# Nanobody edits at a helix and strand surface of FabG

A phenylalanine on a β-strand, flanked by helices bearing acidic side chains, marked the site for this nanobody. The target was the 3-oxoacyl-[acyl-carrier-protein] reductase FabG from Alphaproteobacteria, an enzyme of fatty acid synthesis. Every structure here, and every gain, loss or tie in binding, was estimated by computation rather than measured.

Target sequence: MKTALITGAARGIGLATADVLIEAGWQVALVDRDGDALAEAVTTRDNVHGIFCDVSDPDAVDGMITETLRHFGRIDGLVNNAGVADFGPIEETGFDRWKTVMETNLDGVFLCTQAATPALKDSRGAIVNIASISGLRASTLRVAYGTSKAAVIQLTLQQAVELGEYGIRANAVCPGPVKTKLAMAVHSQDIIDAYHDAIPLNRYGSEREIADVIAFLLSDKASFVTGQTIAADGGFEATGVGLPALRK

Starting nanobody: QVQLQESGGGLVQPGGSLRLSCAASGFTFSRAITNWVRQAPGEGREWVSSITGFGRYTYYADSVKGRFTIARDNVKNTLYLLMDSLKSDDTAVYYCARLKFGYPFYGGTYDSWGQGTQVTVSS

Folding the sequences together gives this model.
Amino acid sequence: MKTALITGAARGIGLATADVLIEAGWQVALVDRDGDALAEAVTTRDNVHGIFCDVSDPDAVDGMITETLRHFGRIDGLVNNAGVADFGPIEETGFDRWKTVMETNLDGVFLCTQAATPALKDSRGAIVNIASISGLRASTLRVAYGTSKAAVIQLTLQQAVELGEYGIRANAVCPGPVKTKLAMAVHSQDIIDAYHDAIPLNRYGSEREIADVIAFLLSDKASFVTGQTIAADGGFEATGVGLPALRK
Amino acid sequence: QVQLQESGGGLVQPGGSLRLSCAASGFTFSRAITNWVRQAPGEGREWVSSITGFGRYTYYADSVKGRFTIARDNVKNTLYLLMDSLKSDDTAVYYCARLKFGYPFYGGTYDSWGQGTQVTVSS
């Protein structure tokens, strides 16, 4: 039975990915630093093992890998999904806020992959790193966030090149706007309308739609896919500067 | 500098009650899973109870279920253990501890401990 370790798994894309993989017959280690959300995710599911862990802490990451191996005996898929957002103008982005974003979004991916590599060598496993369209194109007020996600994209290339000789594949997924309860609660109708107009598919994606791409990249159907960056964004990144007024 | 300070221990008769407190500082209390762990004389440490950061989920060892209640106050950064129907077997030093990684029930590693508070149930 294949085992996935998913960070940021207590909610959102991470949790949806866990559900897709469980449906496909995987065992899943759910990792998060939000203890209440993690407890909720674990309590409502029978086929998971929850691990409280802050991915920016090297000792906690080592313990996370040890506990996953103790419980499941193997790691076949690593999904680096844990991340934080900190938005604001570049001139108001304090260095401490910058470091906080980098420690989770970038260092966490590095630490988790490094710690999981011996197990992934044994299983000839796969890595999926969750970046963002903000790592492919600059997005308003995303100085630290976008920079961290661009670095994750480059780190994915390094993982694919260096780990390929061990049969390990590594790919990045760049989600676009995703319809979440939080996003719908805080986005004004003007923001929603603007995204709908700018996205070629004219809607937000779902967490499940992103999870399906992640599960594909972890699966044997992607056996020759490594070092790739896939935007799952309804075409948003591909448009460049779209002008709805040209349609009349 | 993480600091945890227990208080409220003492001598009680069997069937009595105590409330332990643990004042926390130096970390984001509302994001931490916090725990009570006890150590009886001549024995190893025994996990007693855990509570998630906002208190929505609580966990108890079988030996204390129904008698002990864990709670937290995130405004005061304080963890509590309300102990009712105390037994002589509950005699121990009680520590509050922050979970570093792992999960209640499955085992875990704690990275910060208080100095402990003595609870003695004398028959």
């Amino acid at each position: 039975m294949k085992t996935a370790l998913i960070t940021g798994a207590a909610r959102g894309i991470g949790l949806a990915t866990a559900d897709v993989l469980i449906e496909a017959g995987w065992q899943v280690a759910l990792v998060d630093r939000d203890g209440d959300a993690l407890a909720e995710a674990v309590t409502t599911r029978d086929n998971v093992h929850g691990i409280f862990c802050d991915v920016s802490d090297p000792d906690a990451v080592d313990g996370m890998i040890t506990e996953t191996l103790r419980h499941f005996g193997r790691i076949d898929g690593l999904v680096n999904n844990a991340g934080v957002a900190d938005f604001g103008p570049i001139e108001e982005t304090g260095f401490d806020r910058w470091k906080t974003v980098m420690e989770t979004n970038l260092d966490g991916v590095f630490l988790c992959t490094q710690a999981a590599t011996p197990a992934l060598k044994d299983s000839r496993g796969a890595i999926v790193n969750i970046a963002s369209i903000s790592g492919l194109r600059a997005s308003t007020l995303r100085v630290a966030y976008g920079t961290s996600k661009a670095a994750v994209i480059q780190l994915t290339l390094q993982q694919a090149v260096e780990l390929g000789e061990y049969g390990i594949r590594a790919n990045a997924v760049c989600p676009g706007p995703v319809k979440t309860k939080l996003a719908m609660a805080v986005h004004s109708q003007d923001i929603i309308d603007a995204y709908h107009d700018a996205i070629p598919l004219n809607r937000y994606g779902s967490e499940r739609e992103i999870a399906d791409v992640i599960a594909f990249l972890l699966s044997d159907k992607a056996s020759f896919v490594t070092g790739q960056t896939i935007a799952a964004d309804g075409g948003f990144e591909a448009t460049g500067v779209g002008l709805p007024a040209l349609r009349k | 500098q993480v600091q945890l300070q227990e208080s409220g221990g003492g001598l009680v008769q069997p069937g009595g009650s105590l409330r332990l407190s643990c004042a926390a500082s130096g970390f984001t209390f509302s994001r931490a899973i916090t725990n009570w762990v006890r150590q009886a004389p001549g024995e190893g440490r025994e996990w007693v109870s855990s509570i998630t950061g906002f208190g929505r989920y609580t966990y108890y060892a079988d030996s204390v279920k129904g008698r002990f209640t864990i709670a937290r106050d995130n405004v005061k950064n304080t963890l509590y253990l309300l102990m009712d129907s105390l037994k002589s077997d509950d005699t121990a030093v009680y520590y509050c501890a922050r979970l570093k990684f792992g999960y209640p029930f499955y085992g875990g590693t704690y990275d910060s401990w208080g100095q402990g508070t003595q609870v003695t149930v004398s028959s």

Residues are numbered sequentially along each chain, not by an antibody scheme. In the starting model, the binder's CDR2 lay against the target helix carrying D36 and E40. CDR3 reached across the target strand from H49 to F52, and binder I33 in CDR1 rested on target G35 and F52. Each mutant was made from the best design so far, called the parent, and compared with it.

Mutant 1. The edit F54->S changed a CDR2 residue that lay against target D36 and hydrogen-bonded to it through the backbone. The predicted effect on binding FabG was favorable, and the edit was carried forward. S54 kept the backbone bond and added a side-chain hydrogen bond to D36, although binder T52 lost contact with target G35. A small hydroxyl probably suited the carboxylate better than a nonpolar ring did.

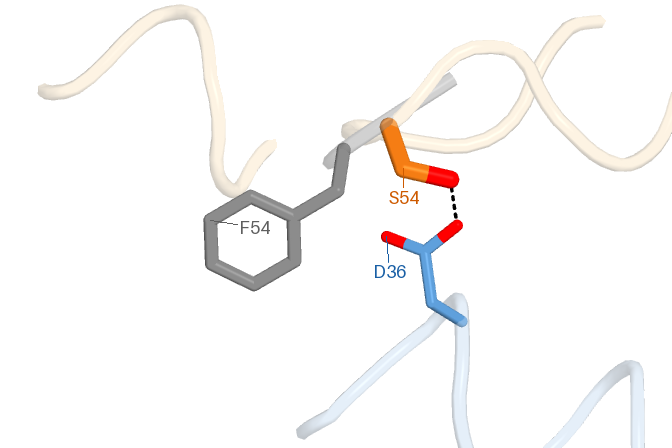
F54->S beside target D36, with the old side chain in gray, the new one in orange and the target in blue. Each close-up shows one of several predicted models, with close polar atoms joined by dashes; the discussion ignores those that don't recur across predictions.

Mutant 2. G102->F put a ring on a CDR3 glycine whose backbone hydrogen-bonded to that of target F52. Relative to the parent, the edit was predicted to be highly detrimental to binding, and it was dropped. The mutant could not be placed reliably on the target. Backbone pairing brings two chains very close, and it probably left no room for a large side chain.

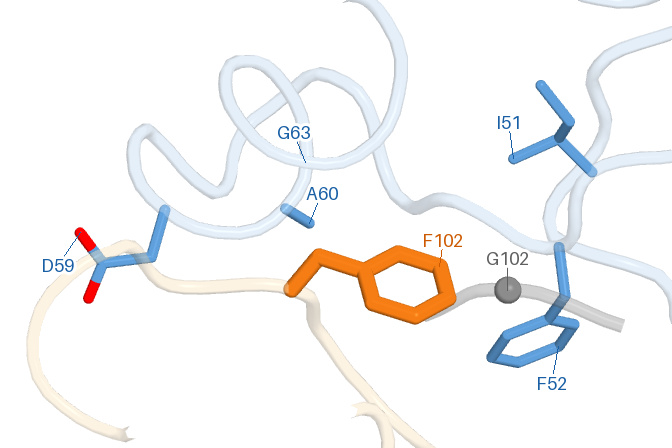
G102->F laid onto the parent's pose, with target I51, F52, D59, A60 and G63.

Mutant 3. Y110->F removed the hydroxyl from a CDR3 tyrosine that had no lasting contact with the target. On this prediction, the edit would make binding weaker, so the tyrosine stayed. F110 likewise found no steady partner, while binder K100 gained a contact with target D59. The contacts did not explain the loss.

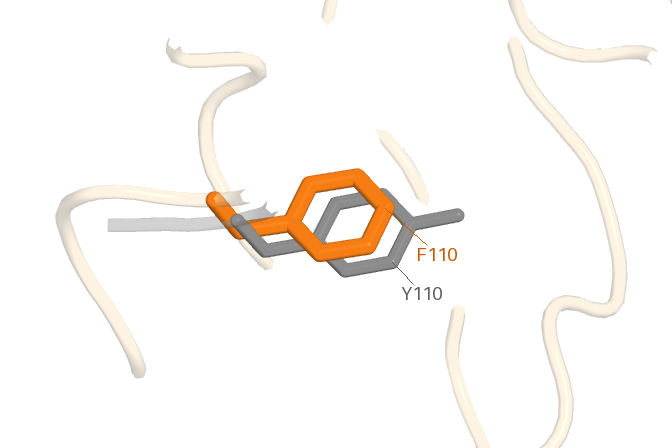
Y110->F, with no target residue near enough to draw.

Mutant 4. T52->H enlarged a CDR2 residue that sat against target D36 and hydrogen-bonded to it. Here the edit sharply lowered predicted binding, and the parent was retained. No dependable bound arrangement emerged. Histidine can also donate a hydrogen bond, but its ring was probably too bulky for the space that threonine occupied beside the helix.

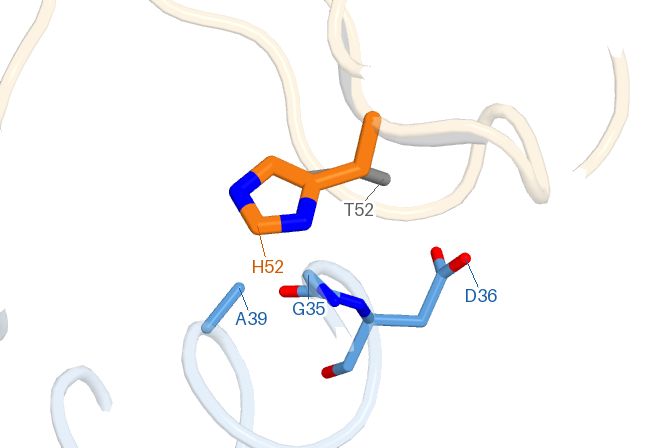
T52->H laid onto the parent's pose, with target G35, D36 and A39.

Mutant 5. L99->W replaced a CDR3 leucine that leaned on target F52. In the model, this mutant engaged the target far less strongly than the parent did, and it was set aside. Its position on FabG was uncertain, so no new contacts could be trusted. Both side chains are hydrophobic, which suggested that tryptophan's size or shape was the difficulty.

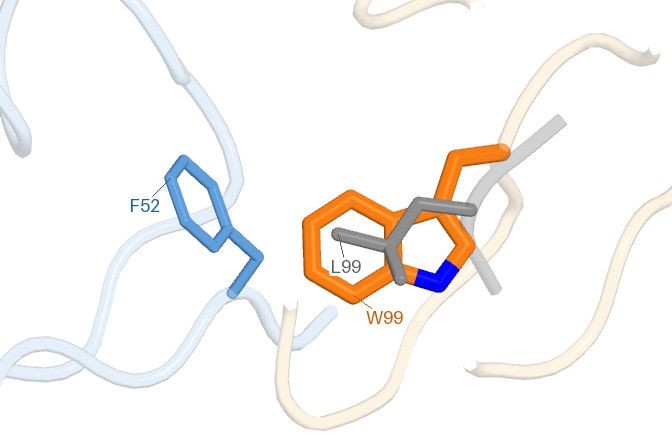
L99->W beside target F52.

Mutant 6. R56->L took the charge from a CDR2 arginine that, in the parent, formed a salt bridge with target E40. The computed effect on binding was strongly unfavorable, and arginine was kept. The modelling gave no convincing placement for the mutant. Leucine cannot pair with a carboxylate, and the acidic helix face around target D36 and E40 probably favored a positive partner.

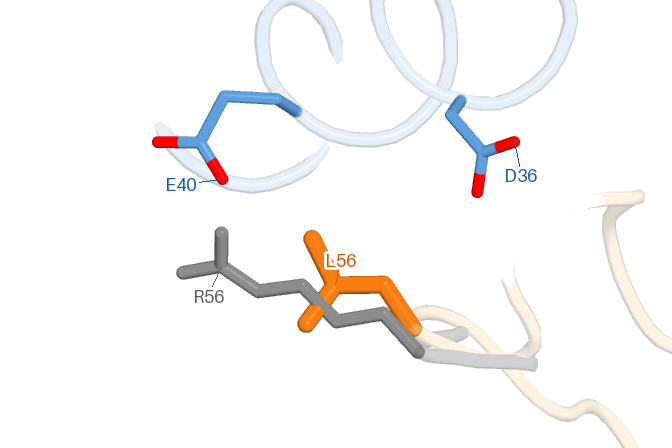
R56->L laid onto the parent's pose, with target D36 and E40.

Mutant 7. K100->S shortened a CDR3 lysine that made a salt bridge with target D59. The edit was expected to be very detrimental to binding relative to the parent, and it was not adopted. How the mutant would sit on FabG remained unresolved. In this parent's pose, the charge pair may have helped to hold CDR3 against the target.

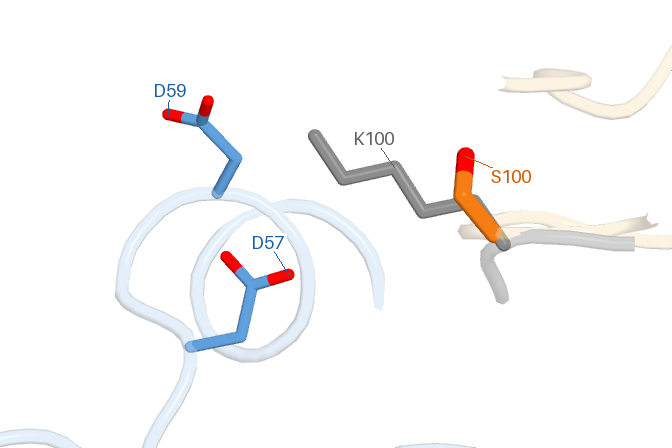
K100->S laid onto the parent's pose, with target D57 and D59.

Mutant 8. Y103->G stripped the side chain from a CDR3 tyrosine that rested against target G50. On this prediction, the edit would make binding much stronger, and it joined S54 in the new parent. G103 formed a backbone-to-backbone hydrogen bond with target F52, while binder Y57 lost its hydrogen bond to target E40. Glycine's small size and conformational freedom probably let the loop settle along the strand, a fit worth more than the ring's contact.

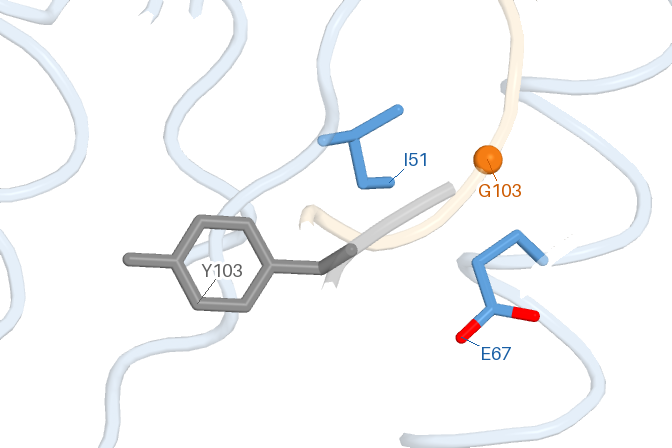
Y103->G near target I51 and E67, with the old binder laid onto the new pose.

Mutant 9. F105->I changed a CDR3 residue nestled against L38, A39 and V42 on the target helix. Here the edit raised predicted binding, and it was carried forward with S54 and G103. I105 still met L38 and V42, but gave up A39 and reached G50 on the target strand. A compact, branched hydrophobic group may have fitted between helix and strand better than a flat ring.

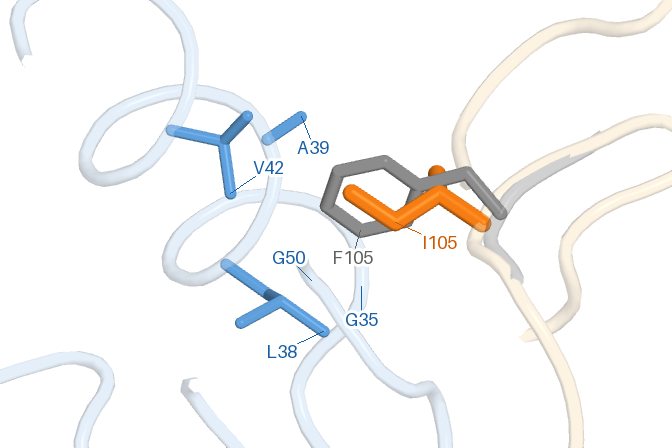
F105->I among target G35, L38, A39, V42 and G50.

Mutant 10. G103->I added a branched side chain where the binder's backbone paired with that of target F52. This mutant was predicted to engage the target much less strongly than the parent did, so glycine remained. I103 only grazed target H49, G50, I51 and E67, and the backbone bond was gone. Binder I105 lost target V42 and G50, and binder F101 traded target R33 for A60. Together with the tyrosine result, this suggested that bulk at this position kept the loop from lying close to the strand.

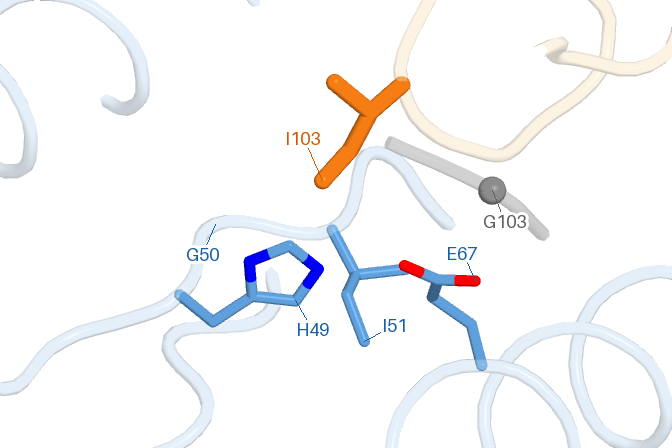
G103->I near target H49, G50, I51 and E67, with the old binder laid onto the new pose.

Mutant 11. I105->N put a polar amide where the binder's isoleucine touched target L38, V42 and G50. The modelled effect on binding was unfavorable, and the parent stood. N105 held no steady contact, and the binder shifted on the target. Its F101 left target R33, F52 and C53 for A60, and its K100 formed salt bridges with target D57 and D59. The loop had probably lost a hydrophobic anchor that the new charge pairs could not replace.

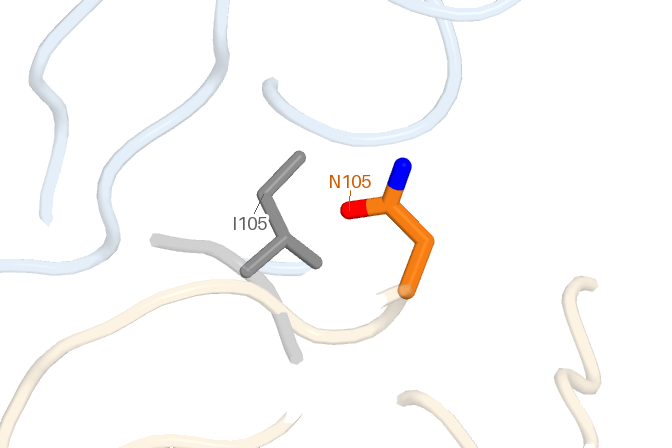
I105->N with the old binder laid onto the new pose and no target residue near enough to draw.

Mutant 12. F101->H swapped the CDR3 ring that lay against target R33, F52, C53 and D54. Relative to the parent, the edit was predicted to be about neutral for binding, and phenylalanine was kept. H101 met the same residues and added a hydrogen bond to the backbone of D54. Either flat ring seemed to fit, and the new bond may only have offset the cost of taking a more polar group out of water.

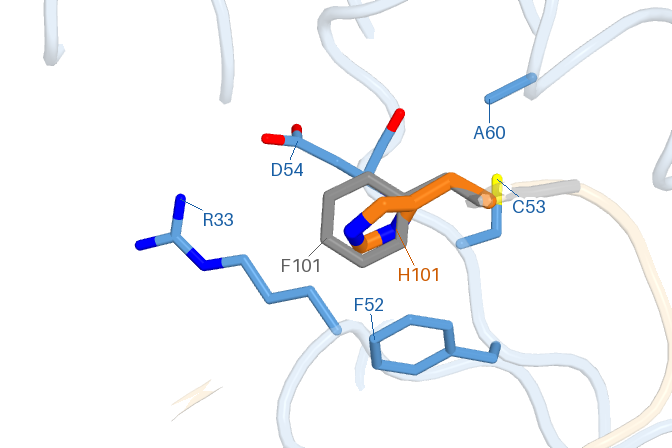
F101->H among target R33, F52, C53, D54 and A60.

Mutant 13. P104->S replaced a CDR3 proline that sat against target E67. On this prediction, the edit would make binding weaker, so it was dropped. S104 still touched E67. Its neighbor I105 lost target V42, while gaining contact with target A39 and a backbone-to-backbone hydrogen bond with target G50. Proline's rigidity may have shaped the loop and aimed the isoleucine at its hydrophobic patch.

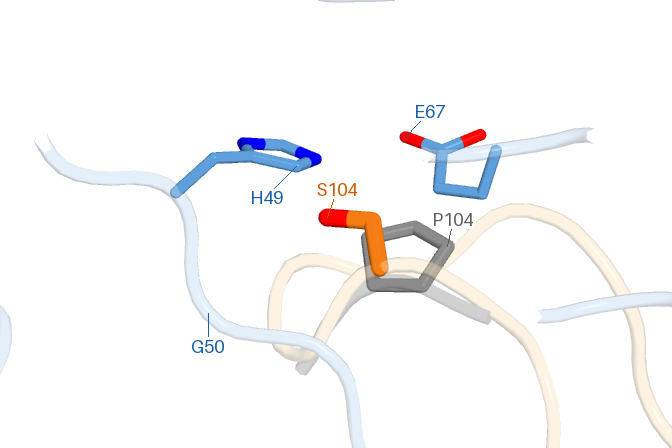
P104->S near target H49, G50 and E67.

Mutant 14. K100->S was made again, now in a parent carrying G103 and I105, where the lysine merely brushed target F52. Here the edit kept predicted binding roughly steady, and the parent was unchanged. S100 made similarly faint contact with F52. Unlike in mutant 7, there was no salt bridge to lose, which probably explained why the same edit fared so differently in the two backgrounds.

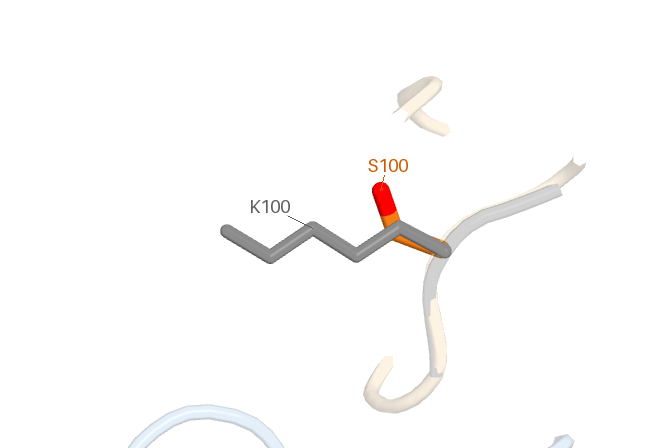
K100->S, with no target residue near enough to draw.

Mutant 15. I105->T placed a smaller, more polar side chain at the binder position that met target L38, V42 and G50. In the model, this mutant engaged the target less strongly than the parent did, and it was not kept. T105 had no lasting contact, and the pose moved. Binder F101 exchanged target R33, F52 and C53 for D59 and A60, while binder K100 formed a salt bridge with D59. Threonine shares isoleucine's branching yet behaved like asparagine, so nonpolar bulk was the likely requirement.

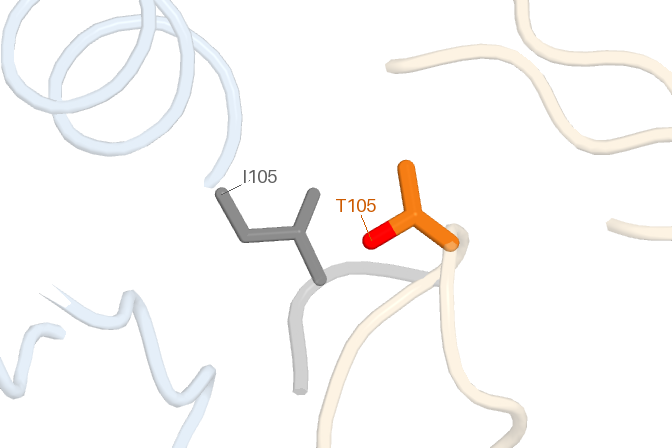
I105->T with the old binder laid onto the new pose and no target residue near enough to draw.

The best design overall was mutant 9, carrying F54->S/Y103->G/F105->I. It was predicted to bind far better than the start, and its interface was modelled with confidence.

Final nanobody: QVQLQESGGGLVQPGGSLRLSCAASGFTFSRAITNWVRQAPGEGREWVSSITGSGRYTYYADSVKGRFTIARDNVKNTLYLLMDSLKSDDTAVYYCARLKFGGPIYGGTYDSWGQGTQVTVSS

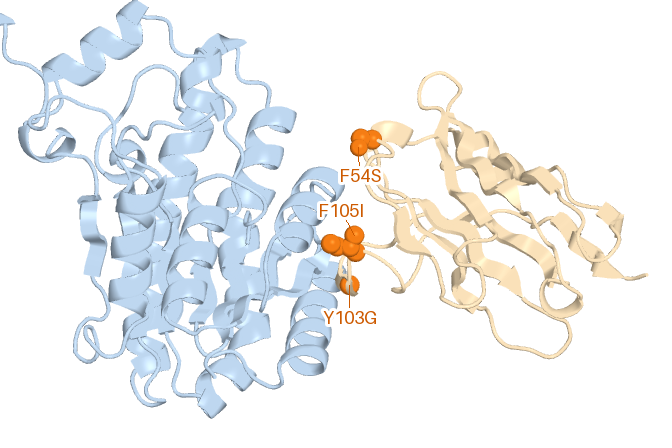
The whole final complex, with FabG in pale blue, the nanobody in pale orange and the side chains changed by F54->S/Y103->G/F105->I as orange spheres.

At the target strand, the predictions favored close backbone pairing. Binder G102 and G103 both hydrogen-bonded to the backbone of target F52, and G102 also bonded to that of target M64. Around them, the preferred side chains were hydrophobic and of moderate size: binder L99 against target F52, alongside the unedited I33, and binder I105 against target L38, V42 and G50. A flat ring, phenylalanine or histidine, served at binder position 101, and proline did better than serine at 104.

At the acidic helix, the predictions favored small hydroxyl side chains at binder positions 52 and 54 for target D36, and a positive charge at 56 for target E40. Binder K100 seemed to matter only when the pose gave it an acidic partner. They argued against large rings at binder positions 52, 54 and 99, bulk at 102 or 103, polar side chains at 105, and loss of the charge at 56 or, for unexplained reasons, the hydroxyl at 110.